Substitutions in a minibinder against hypoxanthine phosphoribosyltransferase

The target was hypoxanthine phosphoribosyltransferase from a Saprospiraceae bacterium.

Target sequence: MSQTIRLHDKHFTPYLEHVDILAGIERLAEDINSRYSGRVPLVISVLNGAFRFTADLVTFLEIPIEIAFVQIASYAGTSSTGEVNIIRGVDIPVRDRDLILLEDIVDSGRTLHHFCSYLEKEQPRSIRIYSLLRKPDVVQFTLPETSVAFDIPDRFVVGYGLDYDGLGRDLNDIYQLANS

Starting binder sequence: MGDKDLSPEEQREILRLMRRQKRIYDRIAKIFDRFEKENDVKATEEDRQIFELMKKIIEKLQKFWPQLRKSPRYRKLLQVQLALEKFFEKLLSQ

Here is the predicted structure of the unmutated complex.
Amino acid sequence: MSQTIRLHDKHFTPYLEHVDILAGIERLAEDINSRYSGRVPLVISVLNGAFRFTADLVTFLEIPIEIAFVQIASYAGTSSTGEVNIIRGVDIPVRDRDLILLEDIVDSGRTLHHFCSYLEKEQPRSIRIYSLLRKPDVVQFTLPETSVAFDIPDRFVVGYGLDYDGLGRDLNDIYQLANS
Amino acid sequence: MGDKDLSPEEQREILRLMRRQKRIYDRIAKIFDRFEKENDVKATEEDRQIFELMKKIIEKLQKFWPQLRKSPRYRKLLQVQLALEKFFEKLLSQ
């Protein structure tokens, strides 16, 4: 039974159990298997939090894939500079490829929006986003077709790859910040 | 020949290696968090040691490749680990 946990100065209560998380991931995999049947998509996992989601998702995939990891750096500076979106990771040939972007959570959509714009310049065949979580009430940017396992309220969550100041990523369940 | 199902001992060793990889997950994530917050961060000696540990685990998993390639599930898991190794290696070489 999941119970309230403490990470640093905050308390978190259970929100999504691991079995339900895996069921949601399986639903996303079923969509991928159907949609990309007969193709070999390039799965691009956006670190950091998406690592665990990616590992579990790909085990349900029944089609051949290629996998790459990237990190998209955000700088909390001026709102107008594109130089704050430094892309770190593998140099990826994406021209004429079906791209699947994996994310742990979509909130504003800002980082993914800019990354998708970057990728579009290389003329991929398609781009689609699969995310474990989304906070639909805070999405502010246009994104390609996005499939989501769970829409959640605008609440801070940890676990299953998501952290609070470095802690909580290794939890099997997702926990939400406790009401105070 | 010899590409039969994994023995119980081999399955146990694979699970042990994957558990070791999971336990360093948080350490790897802390490296990524630091690099995200600090645009010109250099890799520390500890970062390189964590990376070398990850590479050793992947190398040990690769010894089971004849058996792993027969299981689509394990094959995809190894694909994920190898892709992560390439990403991490390039990130730390900057």

Every structure and binding outcome here is a prediction from a modeled interface, not a measurement.

In step 1, once F87Y was made in the binder's third helix, binding was expected to decrease relative to the starting design. Neither version had a reliable placement on the target, so no contact could explain the difference. The starting design was kept.

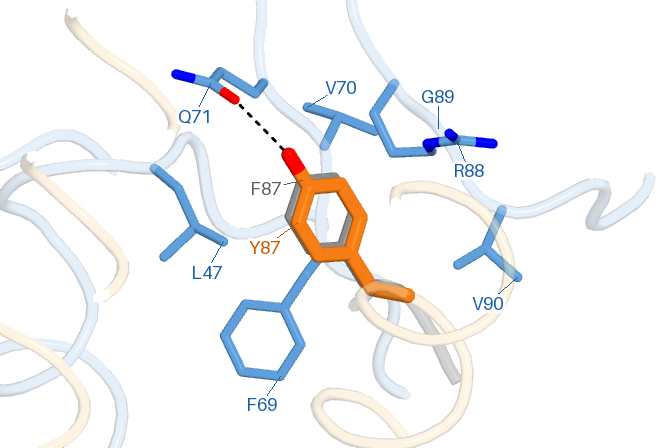
F87Y near target L47, F69, Q71 and R88, with the old side chain gray, the new one orange and target residues blue. These views use one predicted model apiece and draw its polar contacts as dashes; the text follows the consensus of the predictions, so the two can differ.

In step 2, what A83I did to predicted binding was weaken it. It added a branched hydrophobic group to the third helix, but the binder's position remained too uncertain to assign a cause.

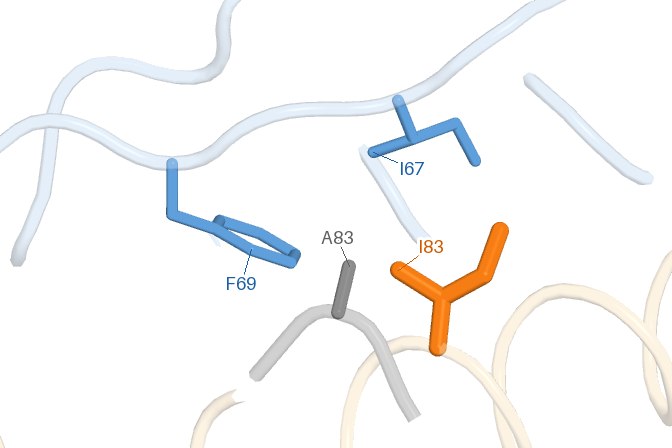
A83I beside target I67 and F69.

Introducing D33Q+K37I in step 3 kept predicted affinity about the same. Removing these opposite charges from the first helix still gave no dependable binding arrangement, and the starting design stood.

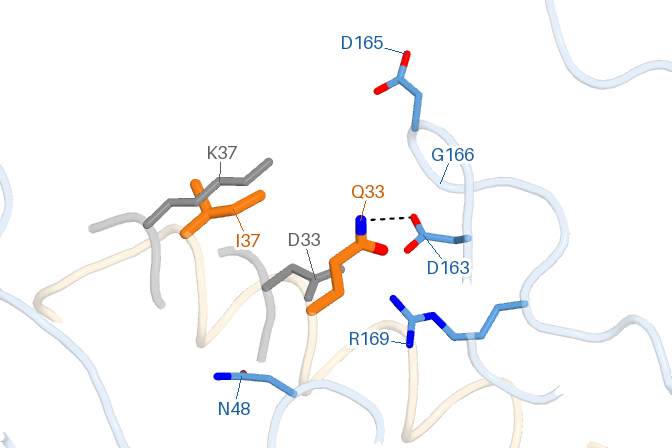
D33Q+K37I near target N48, D163 and R169.

For N39E, in step 4, the predicted change in binding was a large increase. The binder now had a defined placement, with E39, in the loop after the first helix, lying against the target's strand residues Y75 and I86. Glutamate is longer than asparagine, and its extra reach may have helped. This became the best design so far.

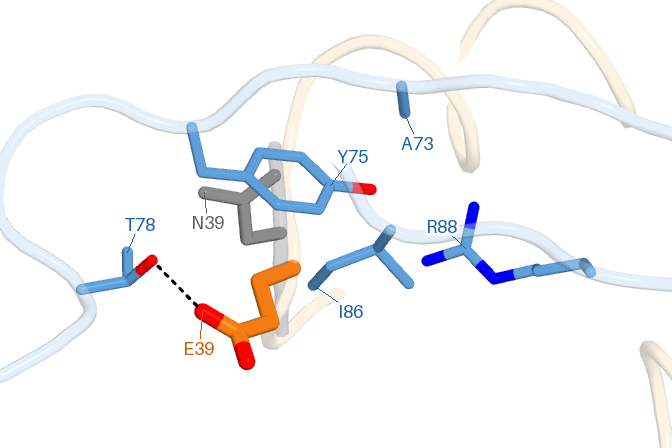
N39E with target Y75, I86 and R88.

With K37R+E39N+K90E, in step 5, the binder was predicted to bind far worse. Binder K37 had only grazed target Y75, and K90 the stretch from G89 to D91, but the variant lost its defined placement altogether. Undoing N39E was a likely cause, although an acid near target D91 could also have hurt. The set was discarded.

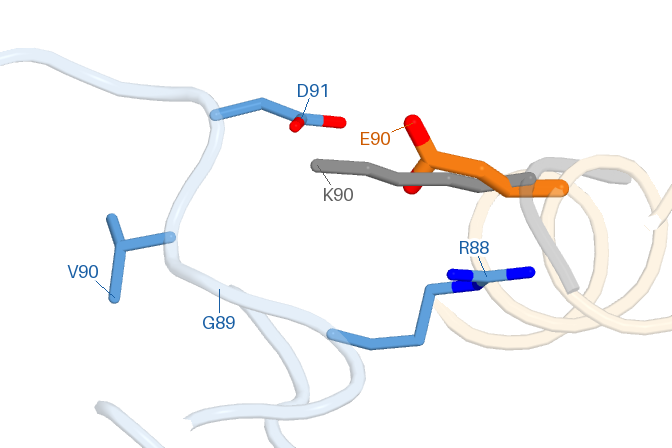
K90E near target G89, V90 and D91.

Once E36N+F87Y was made in step 6, binding was expected to fall sharply. In the first helix, binder E36 had hydrogen-bonded to target N48 and rested on Q71, while F87 had covered target L47, F69 to Q71, R88 and G89. The variant could not be placed reliably, which left the responsibility unclear, and it was dropped.

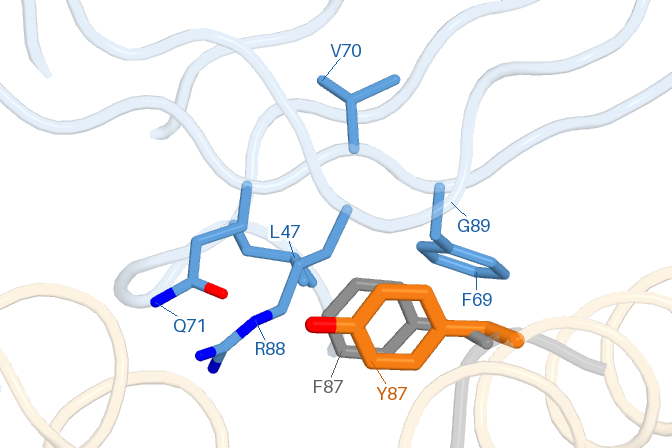
F87Y among target L47, F69, V70, Q71 and R88.

In step 7, E36N+R69Q greatly weakened predicted binding. The shorter N36 still touched target N48 but lost the hydrogen bond and the contact with Q71. Position 69, in the second helix, made no lasting contact in either form. Binder F32 gained contact with target N48, while Q79 left I67. The shared E36N may explain both this result and the previous one. The pair was not kept.

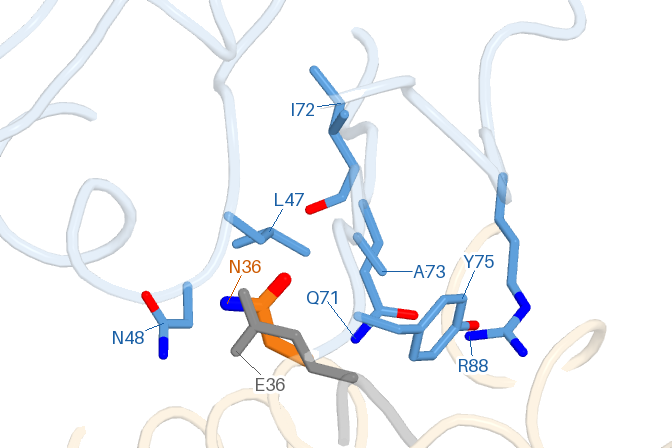
E36N near target N48, Q71 and A73.

Introducing K22F+I31V+F87Y in step 8 raised predicted affinity. In the first helix, F22 removed a positive charge from beside target R52, while position 31 stayed clear of the target. Y87 kept a broad aromatic footprint and added a hydrogen bond to target Q71. The target's N48 lost its bond to binder E36 but gained one to the backbone of A29. Relief of repulsion and the new bonds were plausible contributors, though F87Y alone had fared worse in the starting design. All three substitutions were carried forward.

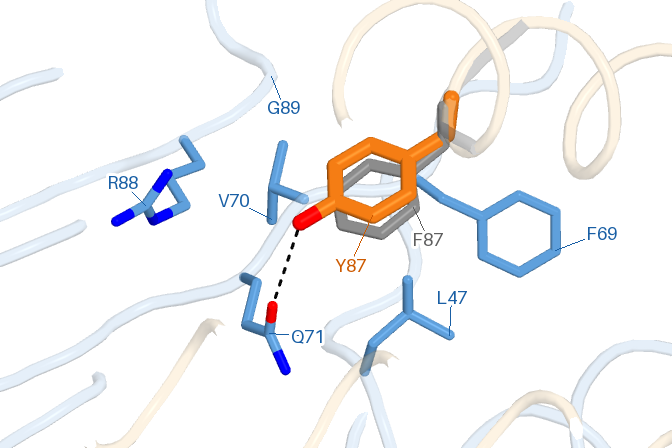
F87Y with target L47, F69, Q71 and R88.

For E36N+V41A, in step 9, the predicted change was an increase. This time binder E36 had no bond to target N48 to lose. N36 kept the contacts with target Q71 and A73, and its backbone bonded to Y75. Loop position 41 had no persistent contact, but binder Y25 gained one with target R169, and F32 with Q71. The first helix may have settled more favorably, through either substitution. Both entered the best design so far.

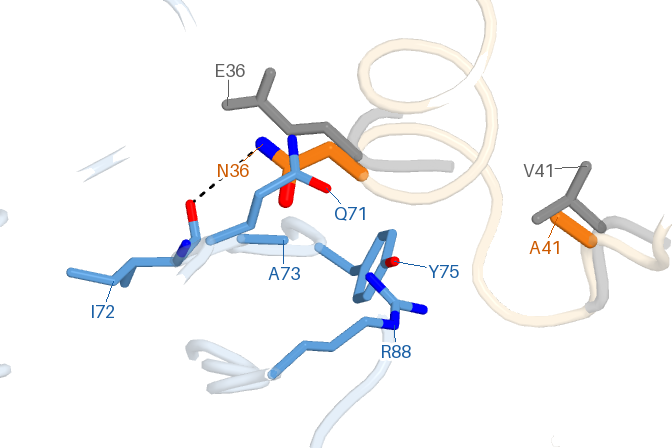
E36N+V41A near target Q71, A73 and Y75.

With A29G+K30V+Y87N, in step 10, the binder was predicted to bind much worse. N87 bonded to the backbone of target F69 but gave up most of the surface the ring had covered. In the first helix, G29 lost its backbone bond to target N48 and only brushed N48 and R169, while position 30 remained marginal beside G166. Lost packing and glycine's flexibility probably both mattered. None was retained.

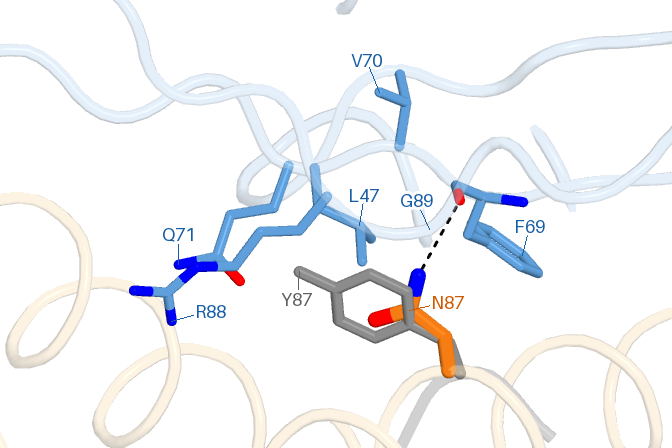
Y87N with target L47, F69, V70 and Q71.

Once E38I+R73P+K76F was made in step 11, binding was expected to drop steeply. In the third helix, F76 touched more of the target, including P64 and I65, but could not reproduce lysine's hydrogen bonds to the backbone of L61 and I63. P73 still met target T59, though proline may have strained the helix. Loop position 38 was peripheral before and after. The set was discarded.

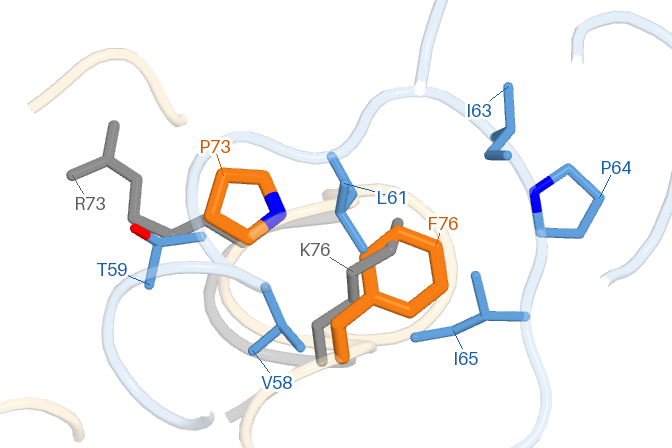
K76F+R73P near target V58, T59, L61 and I63.

In step 12, what F32H+Q79I did to predicted binding was weaken it greatly. H32, in the first helix, kept phenylalanine's neighbors, target L47, N48 and Q71, and bonded to N48, but its backbone bond to Q71 disappeared, as did that of binder Y87's side chain. I79, in the third helix, lost glutamine's bond to the backbone of target I65 and hardly reached I67. The new polar contact apparently could not offset these losses, and the pair was dropped.

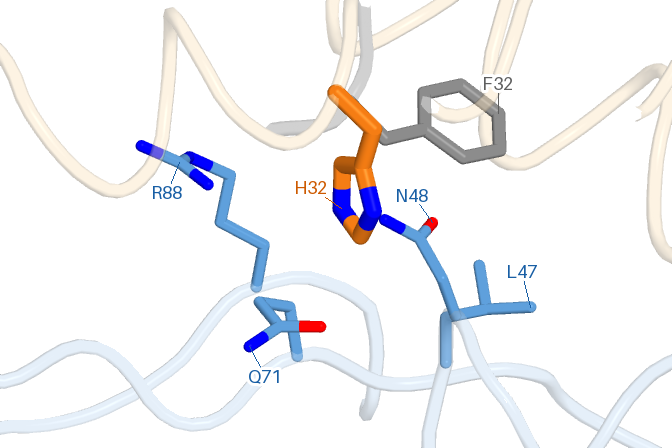
F32H with target L47, N48 and Q71.

Introducing K76I in step 13 lowered predicted affinity by a wide margin. Isoleucine met only target V58, losing lysine's contact with L61 and its bonds to the backbone of L61 and I63. Binder Q79 and V80 also parted from target I67. Together with step 11, this suggested that the site needed a long side chain able to donate hydrogen bonds to the target's loop. K76 stayed.

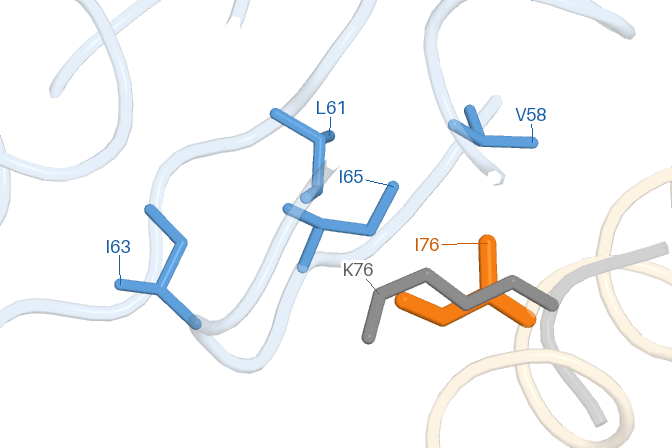
K76I beside target V58, L61 and I63.

For M18F+P72R, in step 14, the predicted change was an increase. Position 18, in the first helix, had no lasting target contact. R72 reached target E62 from the third helix, where proline had made no steady contact. The charges were complementary, although no salt bridge was modeled. Binder K76 gained target T59 but lost its bond to L61, and V80 lost V58 and I67. The added reach may have helped, but the two effects were not separated. Both were carried forward.

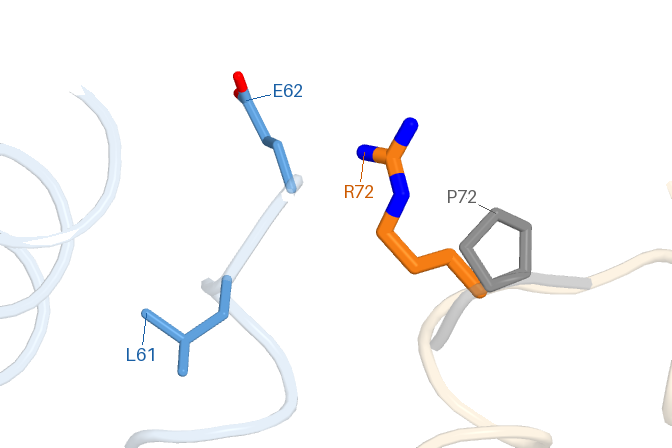
P72R near target L61 and E62.

With N36F, in step 15, the binder was predicted to bind about equally well. The ring added contacts with target I72, I86 and R88, and binder D26 formed a salt bridge with R169. However, binder F35, F36 and E39 lost interactions with target Y75. Gains and losses seemingly canceled, and N36 stayed.

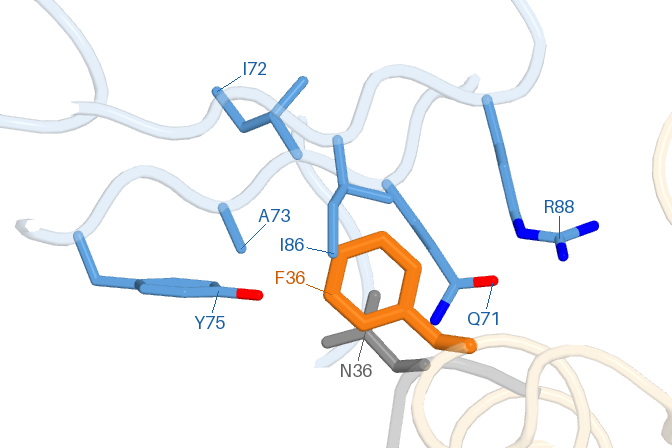
N36F among target Q71, I72, A73, I86 and R88.

Once E39D+L84K was made in step 16, binding was expected to decrease greatly. The shorter D39 left target Y75 and only skimmed R88, consistent with a need for glutamate's length. In the third helix, K84 lost target L47 and brought a charge against F51 and F69, a greasy patch better suited to leucine. Either could have caused the decline, and neither was kept.

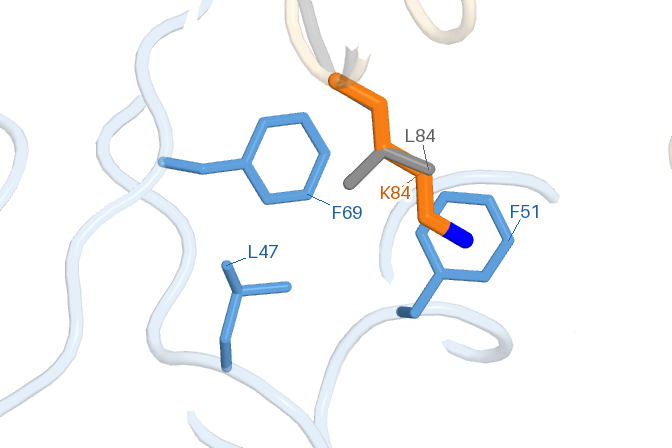
L84K with target L47, F51 and F69.

In step 17, N36E left predicted binding about as it was. Glutamate kept target A73 but lost the Q71 contact and the backbone bond to Y75. Position 36 thus appeared tolerant in this background, which cautioned against crediting step 9 to asparagine alone. N36 was retained.

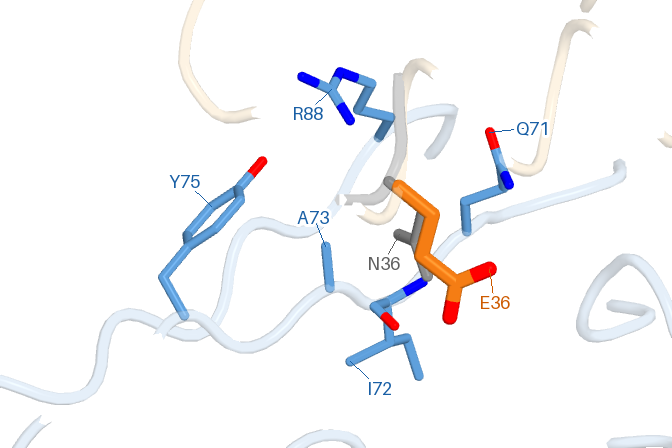
N36E near target Q71, A73 and Y75.

Introducing A29P+L91Y in step 18 sharply lowered predicted affinity. Proline has no backbone NH and disrupts helices. P29 kept target R169 but lost its bond to N48, and the bonds from binder Y25 to N48 and from F32 to Q71 vanished too. New contacts with target F51, R52 and A55 suggested a displaced first helix. In the third helix, Y91 lost leucine's faint contact with target R88. The pair was discarded.

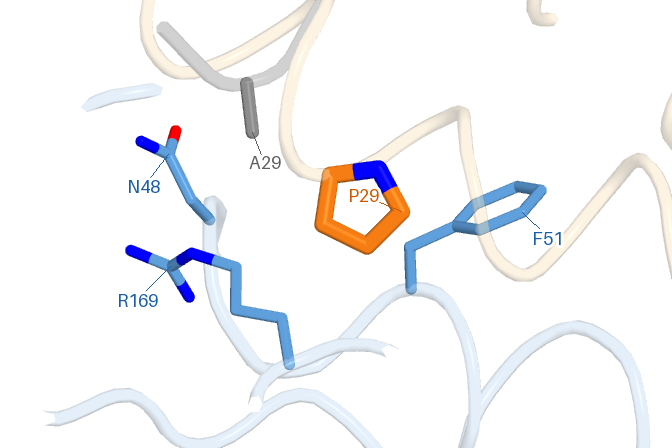
A29P with target N48, F51 and R169.

The best design overall came from step 14 and carried M18F+K22F+I31V+E36N+N39E+V41A+P72R+F87Y. It had a confidently modeled interface and was predicted to bind far better than the start.

Final binder sequence: MGDKDLSPEEQREILRLFRRQFRIYDRIAKVFDRFNKEEDAKATEEDRQIFELMKKIIEKLQKFWPQLRKSRRYRKLLQVQLALEKYFEKLLSQ

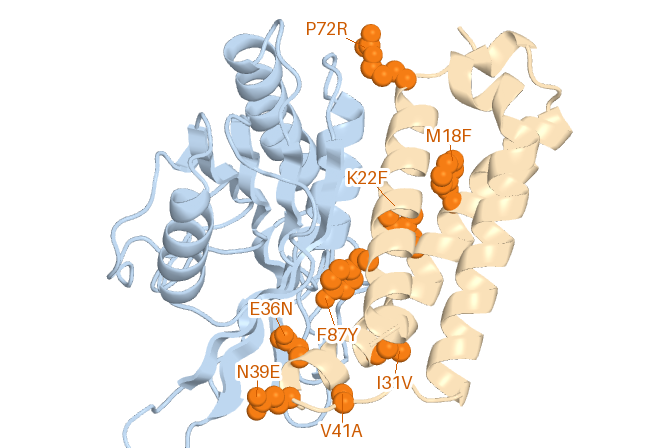
The final complex, with the target pale blue, the binder pale orange and side chains differing from the start as orange spheres.

The predictions favored a hydrophobic core ringed by hydrogen bonds. Binder F32, V80, A83, L84 and Y87 covered the patch formed by target L47, F51, I67 and F69, with F22 against F51 and A55. Binder Y25, D33 and the backbone of A29 bonded to target N48, Y87 bonded to Q71, and D33 and K90 formed salt bridges with R169 and D91. The clearest single-substitution evidence favored glutamate at 39, against target Y75, and lysine at 76, reaching the target's backbone at I63. Glutamine at 79, bonded to the backbone of target I65, and arginine at 72, beside E62, had support only from combined changes. Position 36 eventually accepted asparagine, glutamate or phenylalanine.

The predictions argued against shortening position 39 or making 76 hydrophobic. With less certainty, they also disfavored a positive charge at 22 near target R52, a charge at 84, polar replacements for the rings at 32 and 87, and glycine or proline at 29.